Scientist: The target is an AAA ATPase from the Terrabacteria group, with this sequence: MTVDGTPRLLPDPFLVAATQNPVEYEGTYPLPEAQLDRFLLKLTVPLPSREDEISVLTRHADGFNPRDLRAAGIRPVATPADLEAARSAVSKTKVSPEIAGYVVDICRATRESPSLTLGASPRGATALLSTARAWAWLTGRDYVIPDDVKALALPTLRHRIQLRPEAEMEGVTPDSVITSVLAHVPVPR

The starting minibinder is: GKYVYIEEVEISEEDRKNIIIALVNAILEIQELEEPELLYSNEDFDVYAAQDEDGNIFIFAVR

Modelled complex:
Amino acid sequence: MTVDGTPRLLPDPFLVAATQNPVEYEGTYPLPEAQLDRFLLKLTVPLPSREDEISVLTRHADGFNPRDLRAAGIRPVATPADLEAARSAVSKTKVSPEIAGYVVDICRATRESPSLTLGASPRGATALLSTARAWAWLTGRDYVIPDDVKALALPTLRHRIQLRPEAEMEGVTPDSVITSVLAHVPVPR
Amino acid sequence: GKYVYIEEVEISEEDRKNIIIALVNAILEIQELEEPELLYSNEDFDVYAAQDEDGNIFIFAVR
């Protein structure tokens, strides 16, 4: 059982993928192929003469009409039941005290960084842990490992810290600060 | 009438990874969406989540 005994499969098509590159991308943390391949992206490409209508419907997030998406053949990817099941499964993903400490240590290190005026708050730590639990679940586990935390640290924390102006002028980025923190905070085992 | 044109496009594996991460965050945070929510953006496209009246979730990209 993957979620209360049964894996949660998203409706097909979930997203429509572009042409796949036959060369595998070597990222820092690979996801199980079965879960990645279900997430396909389908793009809408406006004809030049129709730019105004599409911009009104989608570009500014106003005037959106779900019936237009269905008419274009875009199908929903999740029902309310699917969302509730996913939230339930994520809430049951186990977190050891060592992993919770690791998340806290990462966020505290950002608050001690000389490059930042604002580090990640305790809300940032809660967000990172929640996201790492979801990541663990998507990778077929009911417990979090340090690699889950590492995989989600950048996307979760980059908007929750603020650079000092001096650091920004020198080319420091939020990602570079978080990457440095990850390199120096001891990984639990 | 109004048309949304759909075309398959090539995406990098890094964009695929980032879109999946954004989807994970959206699934965790989506309560009720009355307007499309931007999940991810790069130089080529914006990815949105939207919800219909029955609560079903759509994920789509716009160039």

Colleague: All the structures and binding outcomes here are computational estimates, and none has been measured.

Scientist: The first step puts alanine in place of the binder's Ile20 and tyrosine in place of Ile30. What happens?

Colleague: Ile20, in the helix, rests against the target's Leu36, while Ile30, in a loop, makes a backbone hydrogen bond to the target's Arg87. The pair ranks higher and becomes the parent sequence, on which the next mutation is made. The binder shifts: Ala20 meets target Leu36 and Trp135, Tyr30 lies against Leu83 and Arg87, and binder Arg16 gains a salt bridge to target Asp37. The ring may cover that surface better, but neither mutation can be credited alone.

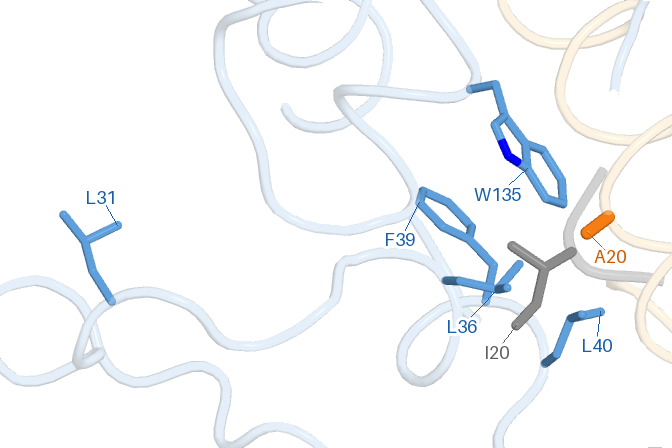
Alanine (orange) in place of Ile20 (gray), with target residues including Leu36 and Trp135 in blue. These views use one predicted model apiece and draw its polar contacts as dashes; the description keeps to bonds found in a majority of the models.

Scientist: What about leucine in place of Ala61?

Colleague: Ala61, in the binder's fourth strand, shares a backbone hydrogen bond with target Thr44. The ranking is about level, so the parent sequence stays. Leu61 has no consistent partner, and binder Pro36 moves from the target's own Ala61 to its Phe64. The hydrogen bond seems dispensable, or the shift makes up for it.

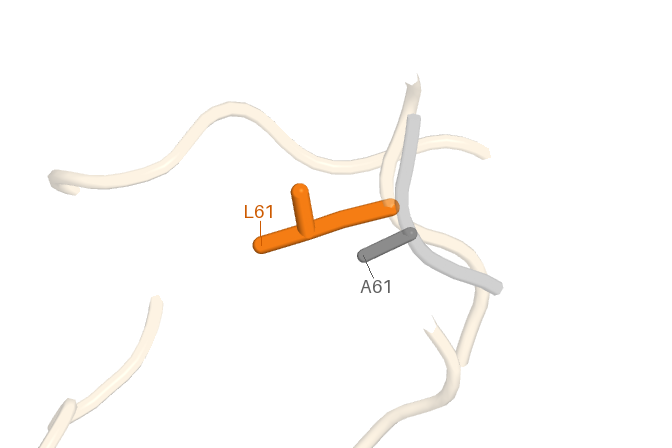
Leucine in place of Ala61, with the old binder laid onto the new pose and no target residue close enough to draw.

Scientist: And histidine in place of Phe58, on the same strand?

Colleague: Phe58 nestles among the target's Leu69, Arg70, Ile74, Arg75 and Pro76. This mutation is predicted to diminish binding sharply and is dropped. The variant cannot be placed reliably on the target. Histidine is aromatic but smaller and more polar, so the site probably needs a large, nonpolar ring.

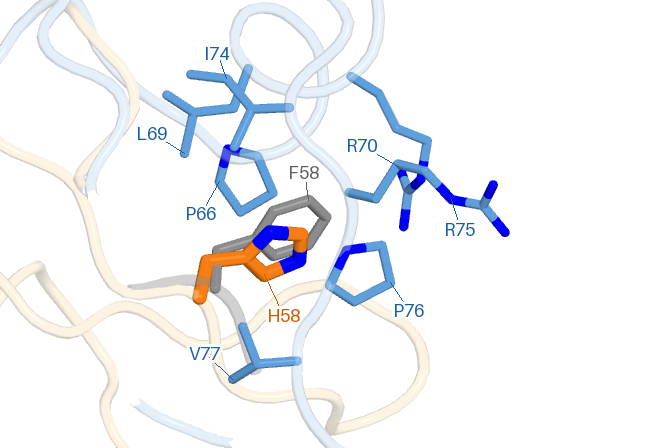
Histidine in place of Phe58, laid onto the earlier pose beside target Leu69, Arg70, Ile74 and Pro76.

Scientist: How does glutamine in place of Lys2 fare?

Colleague: Lys2, in the binder's first strand, only grazes target Ser49. Predicted binding is essentially unchanged, and lysine stays. Gln2 finds no lasting contact. Elsewhere, binder Leu28 gains a backbone hydrogen bond to target Arg87, while binder Arg16 loses its salt bridge. Position 2 looks too peripheral for its charge to matter much.

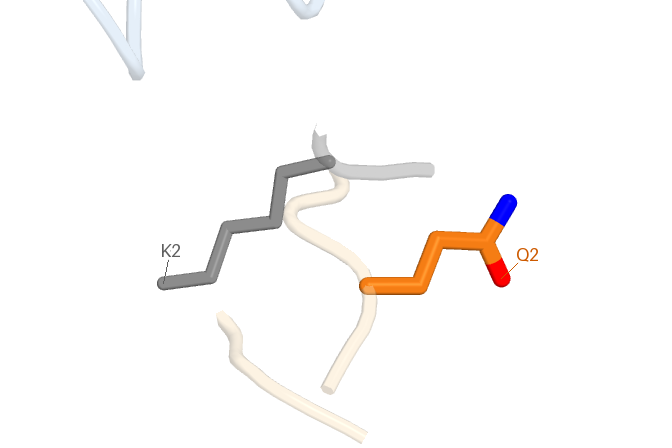
Glutamine in place of Lys2, with the old binder laid onto the new pose and no target residue in drawing range.

Scientist: Suppose the binder has leucine in place of Tyr48 and isoleucine in place of Phe60.

Colleague: Tyr48, in the third strand, touches target Ala61, and Phe60, in the fourth, sits against target Phe64 and Leu69. That variant ranks lower and is set aside. No dependable complex emerges. Both replacements are hydrophobic, so the loss may come from giving up broad, flat rings, though either mutation could be responsible.

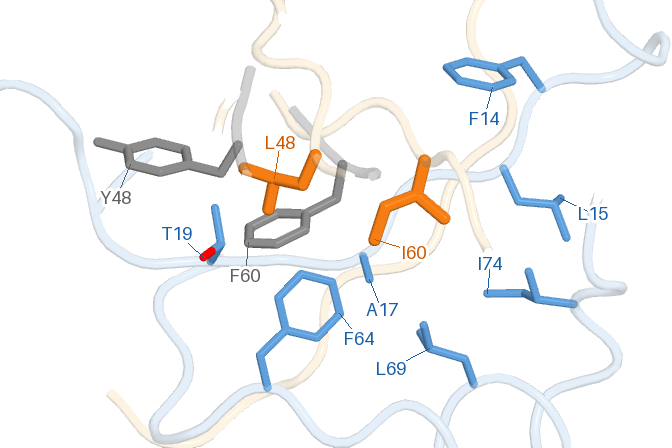
Isoleucine in place of Phe60 and leucine in place of Tyr48, with target residues including Phe64, Leu69 and Ile74.

Scientist: What comes of valine in place of Phe58 together with aspartate in place of Val62?

Colleague: Both are in the binder's fourth strand, Phe58 in its site around target Leu69 and Ile74, and Val62 against target Phe64. The combination ranks far lower and is not kept. Its binding arrangement is uncertain. Valine probably underfills the site, consistent with the histidine result, and aspartate would bring a charge to a nonpolar ring, but their effects are not separated.

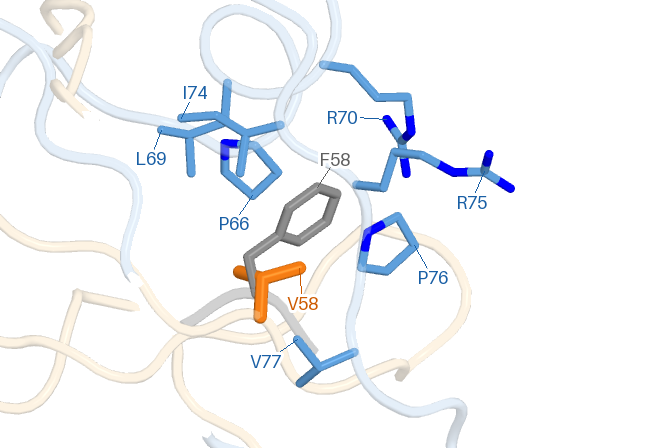
Valine in place of Phe58, laid onto the earlier pose among target Leu69, Arg70, Ile74 and Pro76.

Scientist: Next is leucine in place of Asp52, with valine in place of Arg63.

Colleague: Asp52, in the third strand, leans on target Pro66 and Arg70 and forms a salt bridge with that arginine. Arg63, at the binder's end, touches target Val45. Together the mutations are predicted to diminish binding greatly, so the parent sequence stands. There is no trustworthy placement to inspect. Leucine cannot form the salt bridge, a plausible cost, but this step alone cannot assign the blame.

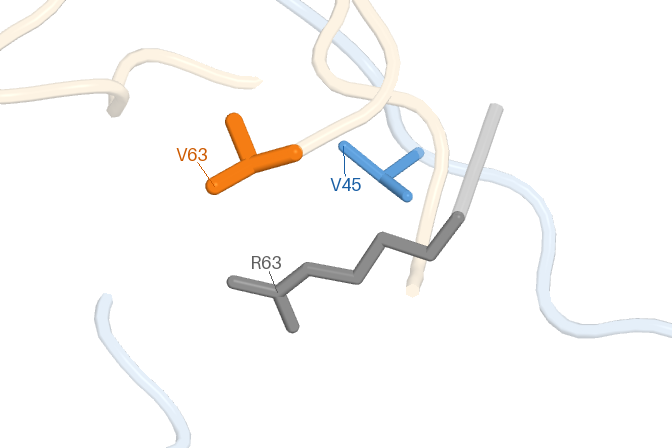
Valine in place of Arg63, laid onto the earlier pose next to target Val45.

Scientist: What about leucine in place of Glu7 and methionine in place of Pro36?

Colleague: Both lie in binder loops. Glu7 brushes target Leu43, Val45 and Leu47, and Pro36 contacts target Ala61. This pair ranks lower and is left behind, with no well-defined complex. Losing proline might loosen its loop, or leucine might be poorly buried, but the contacts do not settle it.

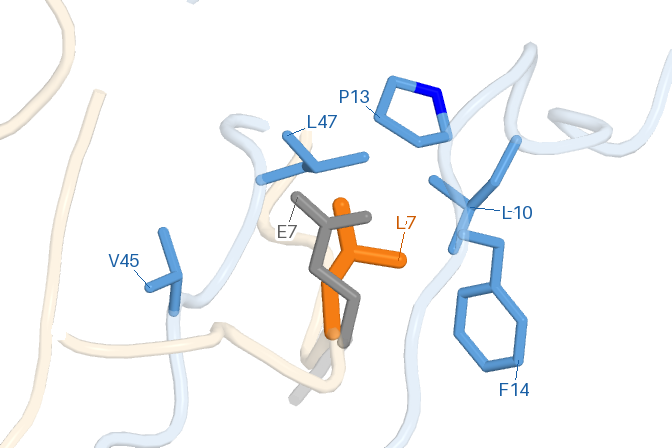
Leucine in place of Glu7, laid onto the earlier pose near target Phe14, Val45 and Leu47.

Scientist: And tyrosine in place of Phe45, plus tryptophan in place of Ala61?

Colleague: Phe45, in the binder's third strand, skims target Leu43 and Arg59, and binder Ala61 has its backbone bond to target Thr44. The two are predicted to diminish binding, and neither is retained. Tyr45 has no stable contact, while Trp61 reaches target Ala17 as the binder shifts. Leucine at 61 also loses the backbone bond without penalty, so tryptophan's bulk or tyrosine's hydroxyl is a likelier cause.

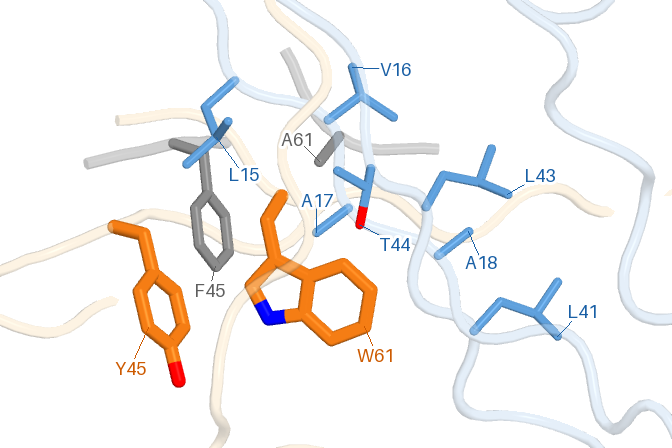
Tryptophan in place of Ala61 and tyrosine in place of Phe45, with target residues including Ala17, Leu43 and Thr44.

Scientist: How does the binder's helix take leucine in place of Asn25?

Colleague: Asn25 makes only light contact with target Thr131. Leucine ranks lower, so asparagine remains. The binder docks differently, with Leu25 just reaching target Phe39, Leu40 and Leu41. Perhaps the nonpolar side chain favors another arrangement without becoming well buried there.

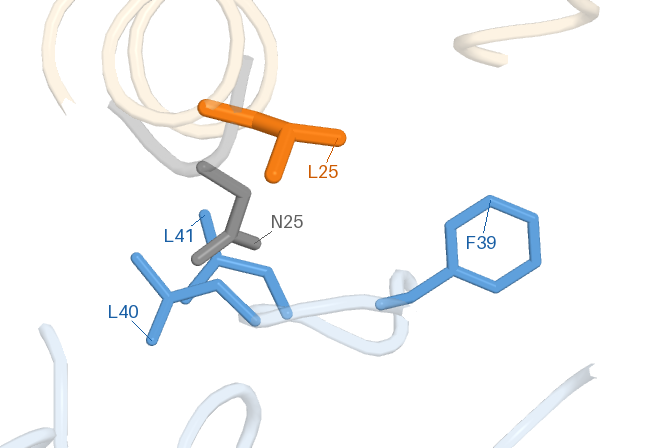
Leucine in place of Asn25, with the old binder laid onto the new pose by target Phe39, Leu40 and Leu41.

Scientist: What does threonine in place of Glu7 do?

Colleague: That loop glutamate sits at the fringe of target Leu43, Val45 and Leu47. The ranking hardly moves, and the parent sequence is kept. Thr7 settles against target Thr44 and Val45, while binder Tyr5 trades target Leu47 for Ala72. Gains and losses may cancel, and the negative charge appears unnecessary.

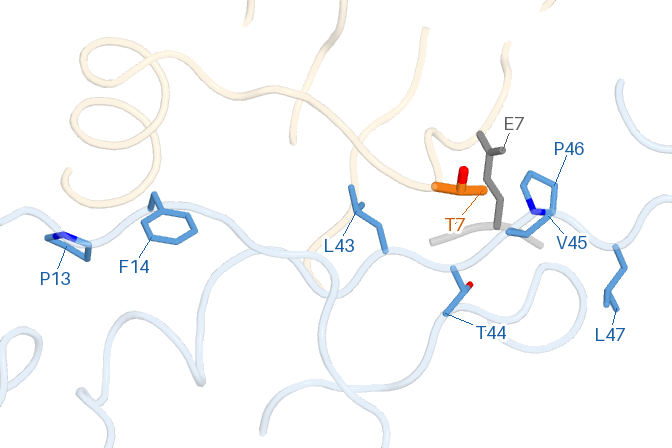
Threonine in place of Glu7, with target Leu43, Thr44, Val45 and Leu47.

Scientist: And aspartate in place of Asn42?

Colleague: Asn42, in the binder's second strand, is in marginal contact with target Arg59. Aspartate is predicted to diminish binding and is discarded. The variant has no convincing placement, so although an acid near arginine looks attractive, nothing supports a salt bridge. The contacts leave this loss unexplained.

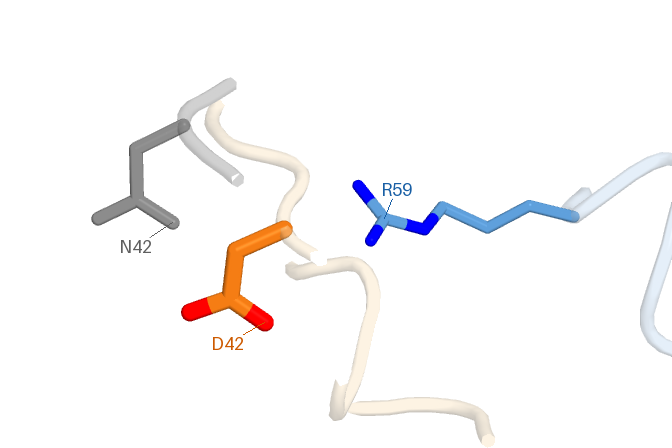
Aspartate in place of Asn42, laid onto the earlier pose beside target Arg59.

Scientist: What happens with phenylalanine in place of Ala26?

Colleague: Ala26, on the binder's helix, scarcely reaches target Arg87. Phenylalanine ranks higher and joins Ala20 and Tyr30 in the parent sequence. Its ring lies against target Leu83, probably covering hydrophobic surface that a methyl group cannot reach.

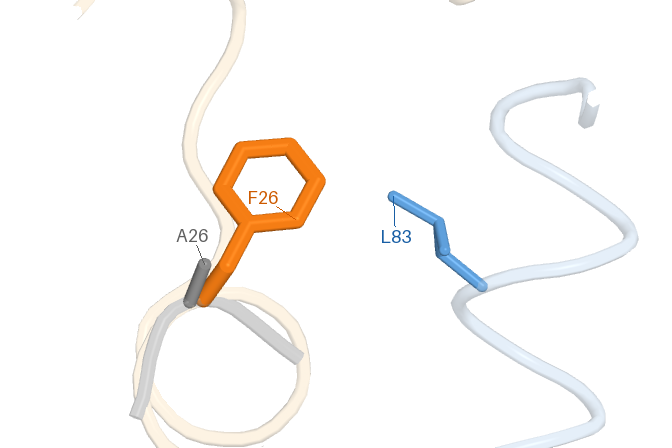
Phenylalanine in place of Ala26, with target Leu83.

Scientist: Now take valine in place of Arg63 by itself.

Colleague: In this parent sequence, the binder's terminal arginine only brushes target Leu43. The variant ranks about the same and is not adopted. Val63 contacts target Val45, and binder Tyr3 picks up target Phe64, Leu69 and Ala72. This tolerance points to the loss of Asp52 as the trouble in the earlier pair, although the parent sequence has changed since.

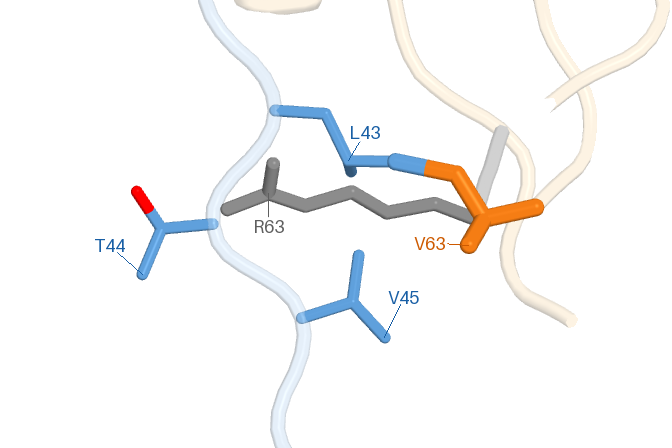
Valine in place of Arg63, with target Leu43, Thr44 and Val45.

Scientist: How about isoleucine in place of Phe26?

Colleague: That exchanges the helix ring resting on target Leu83. It is predicted to diminish binding, so phenylalanine stays. Ile26 merely skims target Leu83 and Arg87, and in the shifted complex binder Val62 leaves target Phe64. With both alanine and isoleucine below phenylalanine, the position seems to need reach or a flat face as well as hydrophobicity.

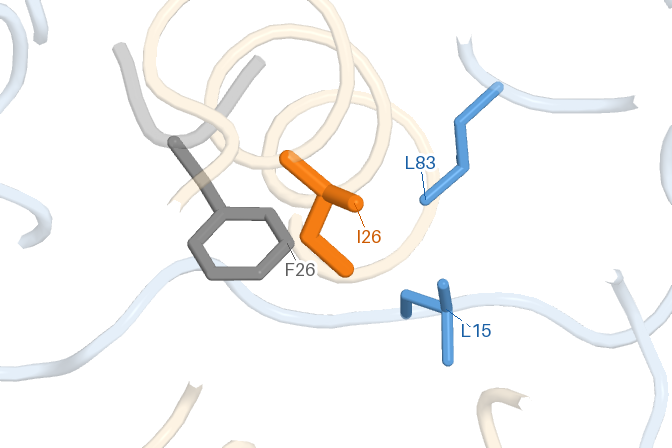
Isoleucine in place of Phe26, with target Leu15 and Leu83.

Scientist: What follows from threonine in place of Ile57?

Colleague: Ile57, in the binder's fourth strand, pairs its backbone with target Val77 and Ala78 and touches Ala78 and Leu83. There is no appreciable change in rank, and isoleucine is retained. Thr57 loses Leu83 but keeps the Ala78 contact and the backbone hydrogen bonds. Both side chains are beta-branched and suit a strand, which may be what matters most here.

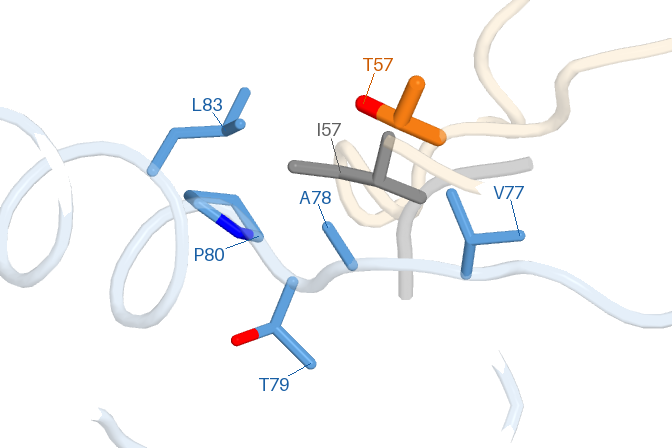
Threonine in place of Ile57, with target Val77, Ala78 and Leu83.

Scientist: And lysine in place of Ala20?

Colleague: Ala20, in the binder's helix, sits against target Trp135. Lysine is predicted to boost binding and enters the parent sequence. It runs along target Trp135, Leu138 and Thr139 and hydrogen-bonds to Thr139. The binder shifts too, its Glu7 gaining a backbone bond to target Val16 and its Arg16 losing the salt bridge to Asp37. Lysine likely suits the site because its long carbon chain covers nonpolar surface while its tip reaches a polar partner.

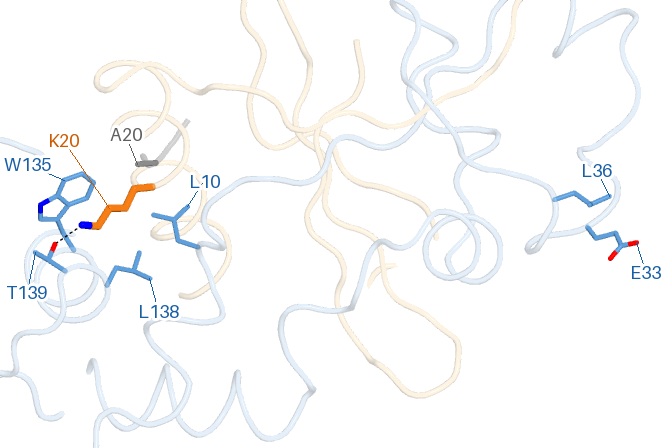
Lysine in place of Ala20, with target residues including Trp135, Leu138 and Thr139.

Scientist: What about lysine in place of Ile11?

Colleague: Ile11, in a binder loop, contacts target Phe14. The variant ranks higher and is carried forward. Lys11 itself has no persistent partner. As the binder shifts, its Tyr3 gains target Leu69 and Ala72 and its Tyr5 bonds to the backbone of target Gly73, while its Ile6 loses contacts and its Glu7 lets go of target Val16. The benefit may be indirect, with the release of Phe14 letting the binder sit differently.

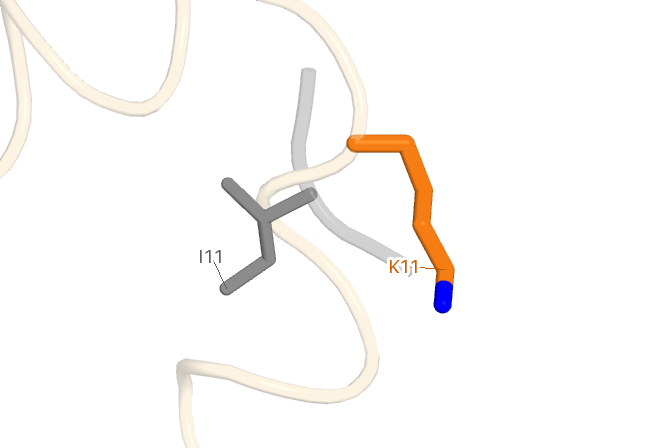
Lysine in place of Ile11, with the old binder laid onto the new pose and no target residue near enough to show.

Scientist: Which design comes out best overall?

Colleague: The one with lysine in place of both Ile11 and Ile20, phenylalanine in place of Ala26 and tyrosine in place of Ile30. It ranks far higher than the start, and its interface is predicted with confidence. Its sequence is: GKYVYIEEVEKSEEDRKNIKIALVNFILEYQELEEPELLYSNEDFDVYAAQDEDGNIFIFAVR

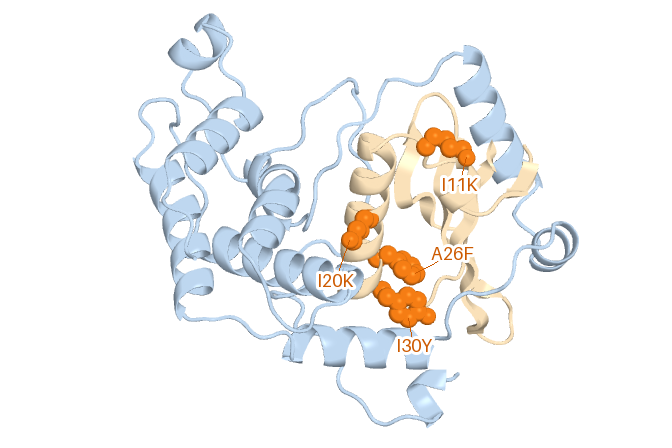
The whole final complex, with the target pale blue, the binder pale orange and the side chains that differ from the start as orange spheres.

Scientist: So what does this target want from a binder?

Colleague: The predictions favor a sheet that presents aromatic rings to the target's stretch from Phe64 to Pro76. Binder Phe58 is the clearest case, supported by Tyr48 and Phe60, with Asp52 pairing with target Arg70. Binder position 57 bonds through its backbone and accepts isoleucine or threonine.

They also favor a helix whose nonpolar Ile21, Val24 and Leu28 cover the target around Ala134 and Trp135. Binder position 20 does best with a long side chain whose polar tip reaches target Thr139, and position 26 with a large ring on target Leu83, beside binder Tyr30. Lysine is preferred to isoleucine at binder position 11, apparently indirectly.

The predictions argue against a smaller or more polar residue at binder position 58, a smaller one at 26, losing the rings at 48 and 60 together, and probably removing the acid at 52. Light contact does not make a position free to change, either: the binder's Asn25 and Asn42 hardly touch the target when mutated, yet leucine at the first and aspartate at the second both rank lower.